The target is a ubiquitin-like domain-containing protein from Actinomycetes; the sequence shown may be one domain of it.

Target sequence: MPGKSDDNFFDLAVKSTSGVFTDRFNRNNKAKKVFDAAVSYFGLGSAGAVTYYLRREADGRTLDLNEQLDDLGLVDGDVLLLQTSQAQDG

Starting nanobody, numbered sequentially along the chain: QVQLQESGGGLVQPGGSLRLSCAASGSNMSNYDMGWYRQVPGKERELVATIDNDLDPTFADSARGRFTISRGNAKNTVYLQMNNLKPEDTAVYYCWSLKLGPRIELTWGQGTQVTVSS

Folding the sequences together gives this model.
Amino acid sequence: MPGKSDDNFFDLAVKSTSGVFTDRFNRNNKAKKVFDAAVSYFGLGSAGAVTYYLRREADGRTLDLNEQLDDLGLVDGDVLLLQTSQAQDG
Amino acid sequence: QVQLQESGGGLVQPGGSLRLSCAASGSNMSNYDMGWYRQVPGKERELVATIDNDLDPTFADSARGRFTISRGNAKNTVYLQMNNLKPEDTAVYYCWSLKLGPRIELTWGQGTQVTVSS
């Protein structure tokens, strides 16, 4: 089976309590693009502000959405954990 | 805490135009992206347009060429100009904002109805 990859793209999975999805991302984009996909896939948010964190499963680092994906040390097939904070309910 | 107030929705005929506005309050928006989603009942939410802190816009394919997005100088207000409206543009339009960083803050507005019908 041909394994083709674009040098500018890799696959990342996003896992939450509601499920998991995998999508292909341009490594030159900010990590924000991964969160945008999660908003659409999981239907994130509610009235008011909700706090989230996006963490790399392999090493537990919290990702800064302002960083480019290729600057975050991510590799093809990495799993990112989408987590919430109860402190932001008030 | 960020609060978002939409305005400008309504009923319009096919081929017409509407301008949606969203005003953010309660925080300095200099580190926030803002934009618009829409939702047709029974369908998934759809990103319409974003505008980042550098004022660079992004559009869904369905909006390209017909919609423009802009942000006021203080970055607290975002506008969606919708031209050549079609019945399939009928939806509830939600303003949203996103604080970027390791601590992510997502805020949604209450939504404004846009109806494109004769």

The structures are computer models, and each effect reported is a prediction drawn from the modelled interface, not a laboratory measurement.

## Step 1: p.Pro57Ile/p.Ile104Gly

This pair, one mutation in CDR2 and one in CDR3, was predicted to be strongly deleterious to binding, so the starting design stayed the reference. Pro57 had no steady contact with the target. Ile104 packed against the target's Phe35, Tyr52, Tyr53 and Leu65, and its backbone hydrogen-bonded with that of Tyr52. With both mutations in place, the model could no longer position the binder with confidence. Glycine has no side chain to fill a hydrophobic site, which probably contributed, though the pair does not separate the two effects.

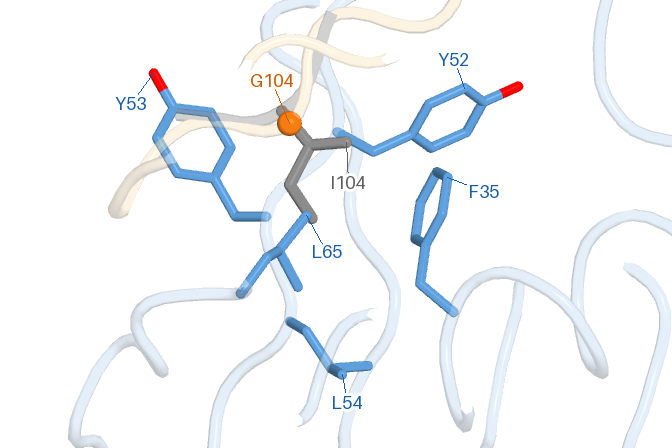
Close-up of p.Ile104Gly, with the old side chain in gray, the new residue in orange and the target's Phe35, Tyr52, Tyr53, Leu54 and Leu65 in blue. Dashes in these pictures mark polar contacts in a single prediction; the description keeps to bonds found in a majority of the models.

## Step 2: p.Arg103Tyr/p.Leu106Phe

Both mutations fell in CDR3, and together they were predicted to be strongly deleterious. The reference did not change. Arg103 had packed on the target's Thr51 and Tyr53. Leu106 had sat against Phe35, Leu44 and Tyr52, with a backbone-to-backbone hydrogen bond to Val50. No reliable placement remained for the double mutant. Phenylalanine is bulkier and more rigid than leucine and may not have fitted the space at 106, but the tyrosine at 103 could equally have been at fault.

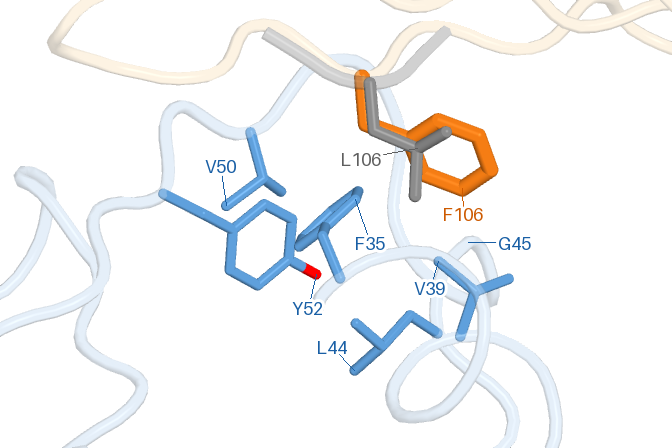
Close-up of p.Leu106Phe beside the target's Phe35, Val39, Leu44, Gly45, Val50 and Tyr52.

## Step 3: p.Leu100Val

Shortening this CDR3 side chain was predicted to be deleterious, and the starting design was kept. Leu100 packed on the target's Lys32, Leu65 and Asn66. Val100 touched the same three residues and even added a hydrogen bond from its backbone to Asn66. The one recorded loss was elsewhere, where the binder's Leu106 no longer packed on Phe35. Valine's smaller hydrophobic surface may have filled the site less well, but the contacts at position 100 do not themselves show why the design fared worse.

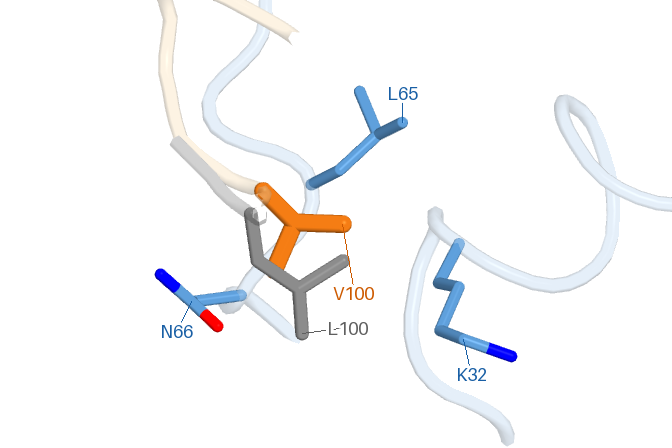
Close-up of p.Leu100Val with the target's Lys32, Leu65 and Asn66.

## Step 4: p.Gly101Leu/p.Ile104Ala

The prediction for this CDR3 pair was strongly deleterious, leaving the reference as it was. Gly101 had paired backbone to backbone with the target's Leu65, while Ile104 had supplied its packing on Phe35, Tyr52, Tyr53 and Leu65 and its backbone bond with Tyr52. The model gave no trustworthy pose for the variant. Alanine offers much less hydrophobic surface than isoleucine, a likely part of the problem; how much the leucine at 101 added cannot be told.

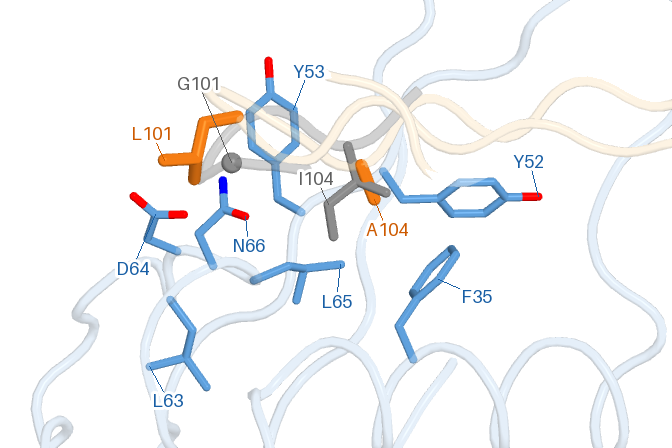
Close-up of p.Gly101Leu/p.Ile104Ala, laid onto the earlier design's pose, with the target's Phe35, Tyr52, Tyr53, Leu63, Asp64, Leu65 and Asn66.

## Step 5: p.Ile104Leu

Although this mutation exchanges one hydrophobic side chain for another of the same size, it was predicted to be strongly deleterious on its own, and the reference held. Ile104 made the same contacts as before: packing on the target's Phe35, Tyr52, Tyr53 and Leu65, plus the backbone bond with Tyr52. The model could not settle on a pose with Leu104. Since size and polarity hardly differ, the likeliest explanation is shape: isoleucine branches next to the backbone, and leucine one carbon further out.

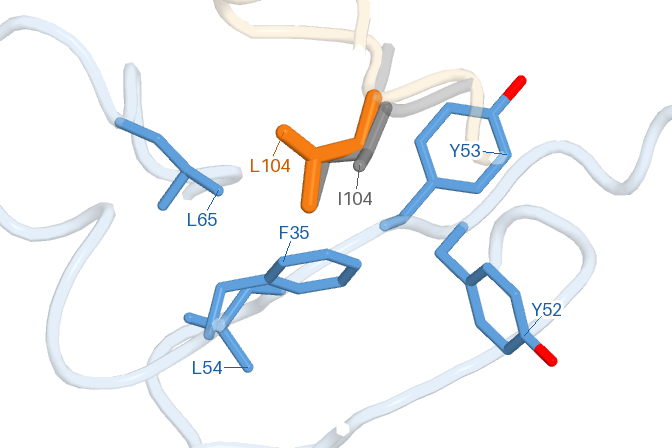
Close-up of p.Ile104Leu with the target's Phe35, Tyr52, Tyr53, Leu54 and Leu65.

## Step 6: p.Asp33Glu/p.Leu100Tyr

One mutation in CDR1 and one in CDR3 were together predicted to be deleterious, so neither was carried forward. Asp33 both packed on and formed a salt bridge with the target's Lys32; Glu33 kept the salt bridge but not the packing. Tyr100 still packed on Lys32, Leu65 and Asn66, as Leu100 had. Elsewhere, the binder's Leu106 lost Phe35 and its Trp108 lost Val39. Tyrosine's extra bulk may have disturbed these neighbors, but the change at 33 came with it.

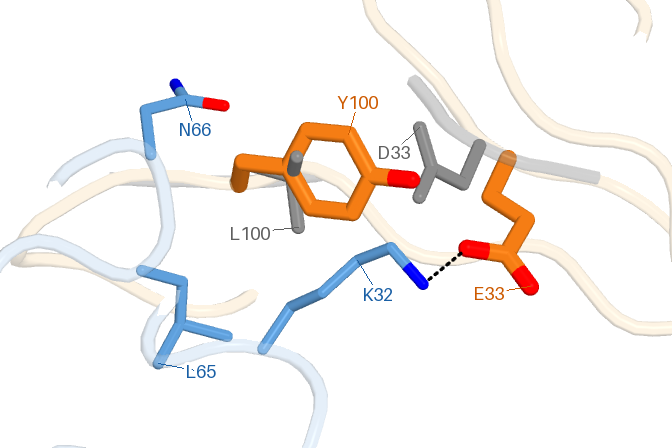
Close-up of p.Asp33Glu/p.Leu100Tyr with the target's Lys32, Leu65 and Asn66.

## Step 7: p.Asp33Glu/p.Arg103Asp

This combination was predicted to be beneficial, and the double mutant became the new reference. Glu33 kept both the packing and the salt bridge with the target's Lys32, though it also lay close to the like-charged Asp36. At 103, the arginine had packed on Thr51 and Tyr53, whereas the shorter aspartate touched only Tyr53. Elsewhere, the binder's Asp54 gained a salt bridge with Lys30, and Leu98 exchanged Lys32 for Leu65. The added salt bridge may have helped, but the gain cannot be assigned to either mutation.

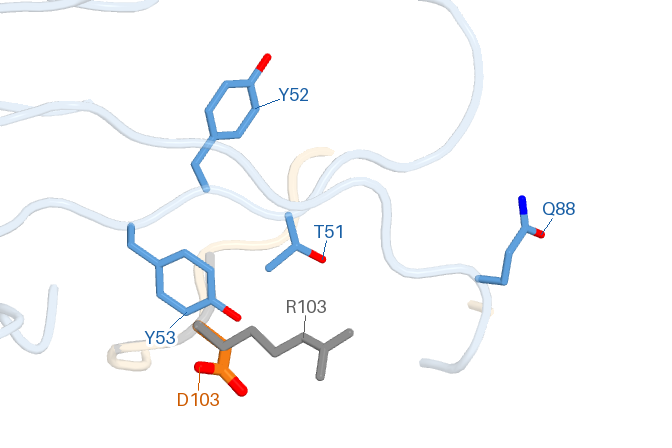
Close-up of p.Arg103Asp with the target's Thr51, Tyr52, Tyr53 and Gln88.

## Step 8: p.Asn31Asp/p.Glu33Asp

Two CDR1 mutations, the second restoring the original aspartate, were predicted to be strongly deleterious. The reference from step 7 stayed. Asn31 had made only marginal contact with the target's Asn66, and Asp31 made none that lasted. Asp33 kept its packing and salt bridge with Lys32 and was no longer crowded by Asp36. Away from these sites, the Asp54 salt bridge with Lys30 disappeared, and Leu98 moved back from Leu65 to Lys32. These modest shifts do not account for so large a drop.

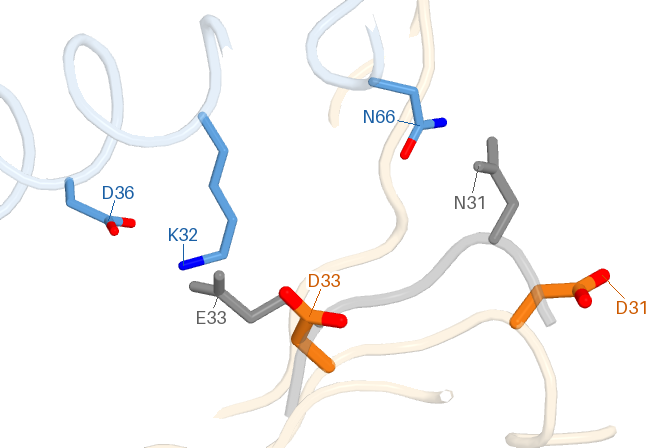
Close-up of p.Asn31Asp/p.Glu33Asp with the target's Lys32, Asp36 and Asn66.

## Step 9: p.Asp54Phe/p.Lys99Tyr

With an aromatic residue introduced in both CDR2 and CDR3, the design was predicted to be strongly deleterious, and the reference was unchanged. Asp54 had formed a salt bridge with the target's Lys30; Phe54 had no steady contact. Lys99 had only grazed Leu65, and Tyr99 lost even that. An uncharged phenylalanine cannot replace the salt bridge, which may explain part of the result, but the contacts leave its size unexplained.

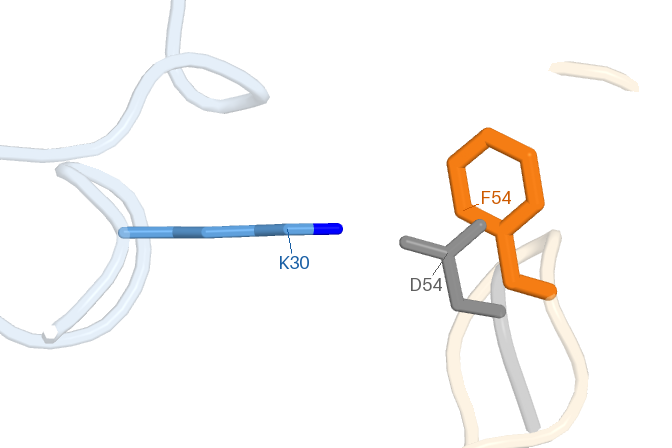
Close-up of p.Asp54Phe with the target's Lys30.

## Step 10: p.Asn53Ser/p.Leu106Met

The CDR2 and CDR3 mutations were jointly predicted to be beneficial and were carried forward as the new reference. Ser53 gave up the hydrogen bond that Asn53 had made to the target's Lys30, and the Asp54 salt bridge with that lysine went too. Leu98 also lost Leu65. Met106, however, packed on Phe35 and Val39 as well as Leu44 and Tyr52, and kept the backbone pairing with Val50. The binder's Arg45 now packed on Gly45 and hydrogen-bonded to its backbone, and Thr107 reached Gly48. Methionine's long, flexible, hydrophobic side chain plausibly suits this surface, though the serine was never tested apart from it.

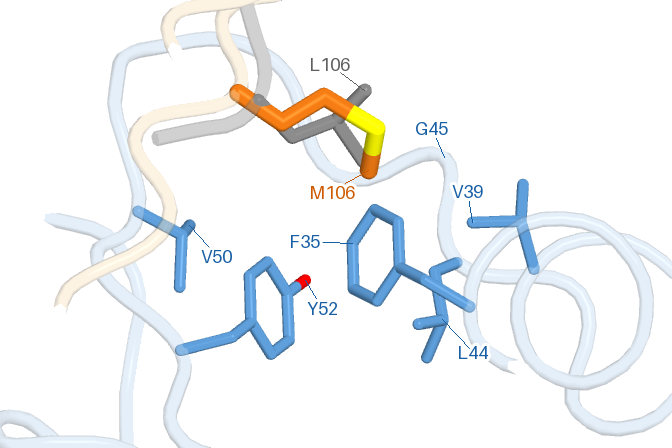
Close-up of p.Leu106Met with the target's Phe35, Val39, Leu44, Gly45, Val50 and Tyr52.

## Step 11: p.Pro102Val

This single CDR3 mutation was predicted to be beneficial and joined the reference. Pro102 had packed on the target's Asp64 alone; Val102 packed on both Thr62 and Asp64. Next to it, Gly101 gained a backbone-to-backbone hydrogen bond with Leu65. Because nothing else was changed, the benefit belongs to the valine, probably through the wider packing and the neighboring backbone bond.

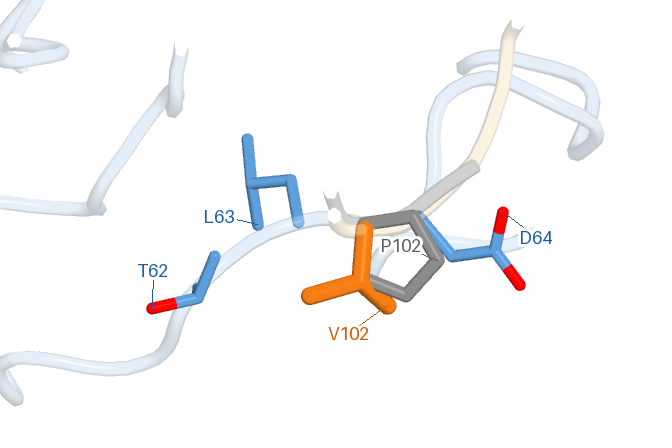
Close-up of p.Pro102Val with the target's Thr62, Leu63 and Asp64.

## Step 12: p.Gly101Phe/p.Ile104Leu

The CDR3 pair was predicted to be strongly deleterious, and the reference remained that of step 11. Gly101 had its backbone bond with the target's Leu65; Ile104 packed on Phe35, Tyr52 and Leu65 and bonded through its backbone with Tyr52. The variant had no dependable pose. Leu104 had already proved strongly deleterious alone in step 5, in an earlier background, so it may account for much of this, and the effect of Phe101 stays unresolved.

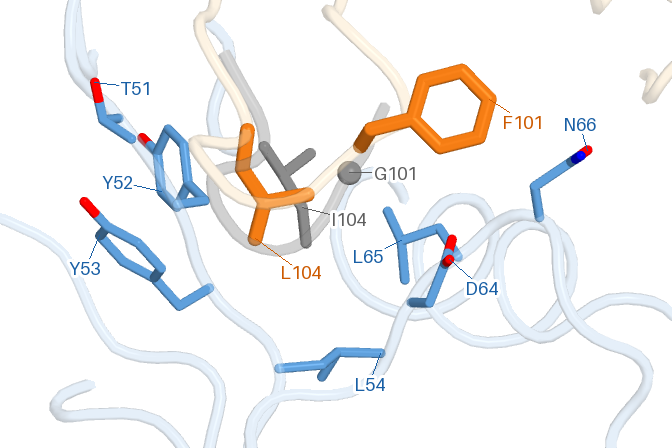
Close-up of p.Gly101Phe/p.Ile104Leu with the target's Thr51, Tyr52, Tyr53, Leu54, Asp64, Leu65 and Asn66.

## Step 13: p.Gly101Arg

Placing arginine at this CDR3 position was predicted to be strongly deleterious, and the reference was retained. The backbone bond between Gly101 and the target's Leu65 was lost. In return, Arg101 made only faint contact with Leu63, Asp64 and Leu65, while the binder's Ile104 gained packing on Tyr53. The likely reason is bulk: a large side chain now occupied a place where glycine had none.

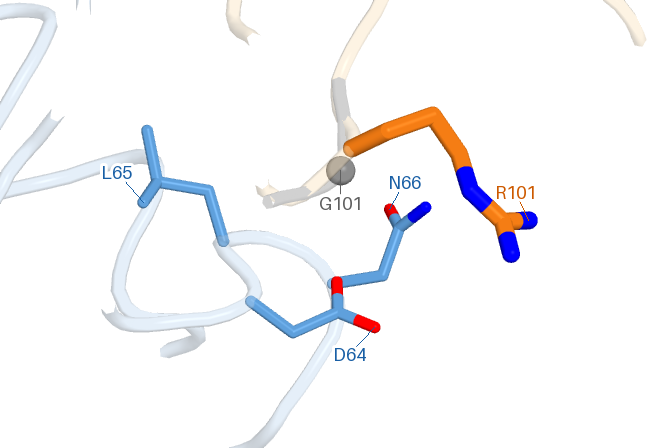
Close-up of p.Gly101Arg with the target's Asp64, Leu65 and Asn66.

## Step 14: p.Leu98Phe/p.Leu100Ile

These two CDR3 mutations were together predicted to be strongly deleterious, so both leucines stayed in the reference. Leu98 packed on the target's Lys32 and Phe35. Leu100 packed on Lys32 and Leu65, and its backbone hydrogen-bonded to Asn66. No confident placement survived the change. All the side chains involved are hydrophobic, so a mismatch of size or shape is the more likely cause, at one position or both.

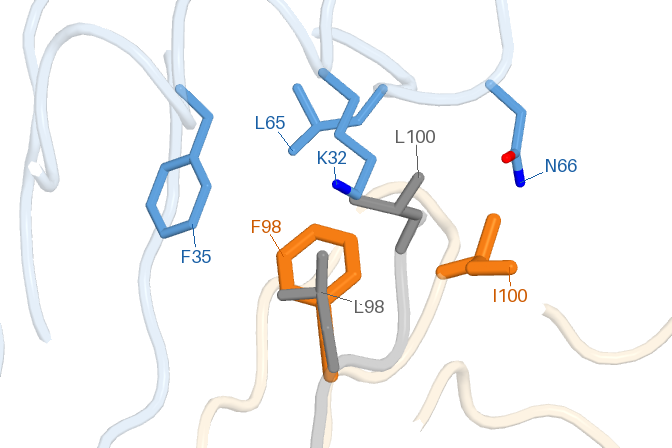
Close-up of p.Leu98Phe/p.Leu100Ile with the target's Lys32, Phe35, Leu65 and Asn66.

## Step 15: p.Asp103Glu

Lengthening this acidic CDR3 side chain was predicted to be neutral, and the reference kept its aspartate. Asp103 packed on the target's Tyr53. Glu103 packed on Thr51 and Tyr53 and added a hydrogen bond to Tyr53, yet the extra contacts brought no predicted gain. The two residues carry the same charge, which may be why they are interchangeable here.

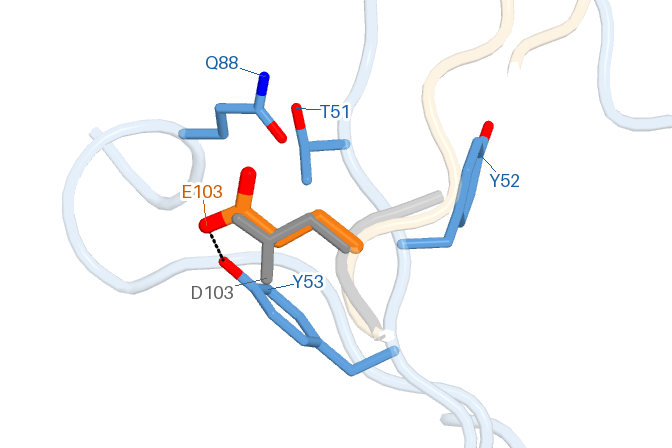
Close-up of p.Asp103Glu with the target's Thr51, Tyr52, Tyr53 and Gln88.

## Step 16: p.Ile104Pro/p.Met106Leu

The last CDR3 pair was predicted to be strongly deleterious, and the reference stood. Pro104 kept the backbone bond with the target's Tyr52 and the packing on Tyr52 and Leu65, but lost Phe35. Leu106 kept Leu44, Tyr52 and the Val50 backbone bond, but lost Phe35 and Val39. The binder's Arg45 let go of Gly45, and Leu100 of Leu65. New contacts, including a salt bridge between the binder's Asp52 and Lys32, did not compensate. Reduced hydrophobic packing on Phe35 is a reasonable explanation, shared between the two mutations.

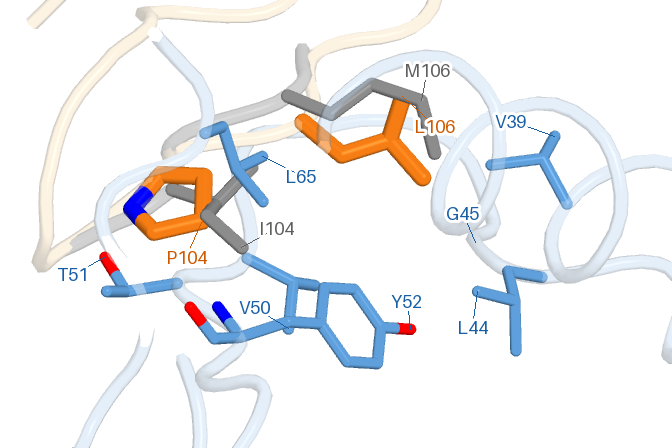
Close-up of p.Ile104Pro/p.Met106Leu with the target's Val39, Leu44, Gly45, Val50, Thr51, Tyr52 and Leu65.

## The final design

The best design was the reference from step 11, carrying p.Asp33Glu/p.Asn53Ser/p.Pro102Val/p.Arg103Asp/p.Leu106Met. Taken together, these mutations were predicted to be strongly beneficial relative to the start.

Final nanobody: QVQLQESGGGLVQPGGSLRLSCAASGSNMSNYEMGWYRQVPGKERELVATIDSDLDPTFADSARGRFTISRGNAKNTVYLQMNNLKPEDTAVYYCWSLKLGVDIEMTWGQGTQVTVSS

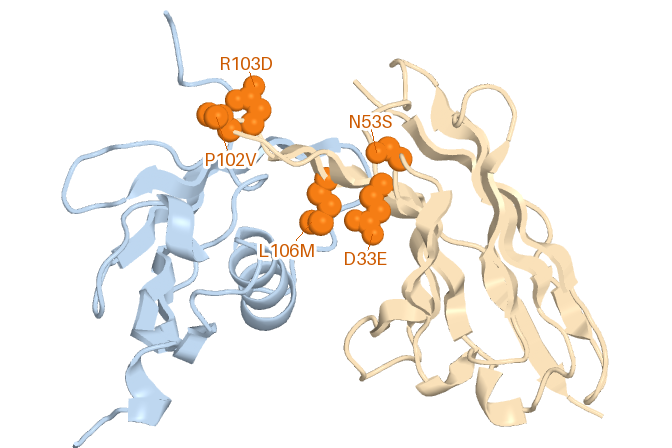
The whole final complex, with the target in pale blue, the binder in pale orange and the side chains that differ from the start as orange spheres.

## What this target wants from a binder

The predictions favor a CDR3 that lays hydrophobic side chains over the target's Phe35, Leu44, Tyr52 and Leu65 while its backbone pairs with Val50, Tyr52 and Leu65.

Position 104 is the most demanding. Isoleucine was preferred throughout: leucine failed alone, and glycine, alanine and proline failed in pairs. At 106, a long, flexible hydrophobic residue such as methionine looks best, although it was only ever tested alongside other mutations. Position 101 should stay glycine, since arginine was strongly deleterious alone and the larger hydrophobic residues fared no better in pairs. Leucine is favored at 100, where valine was worse alone, and keeping it at 98 is the cautious choice.

At 102, valine is preferred to proline. At 103, a small acidic residue is acceptable, and aspartate and glutamate are equivalent. An acidic residue at 33 can pair with the target's Lys32, but whether aspartate or glutamate is better remains unsettled. Keeping Asp54 is prudent, even though its salt bridge with Lys30 is absent from the final design. In the framework, Arg45 and Trp108 support the edge of the site around Leu44 to Gly48.

What to avoid, on these predictions, is bulk at 101, any substitute for isoleucine at 104, and the assumption that more contacts always mean a better design: steps 3 and 15 both added a hydrogen bond without any predicted gain.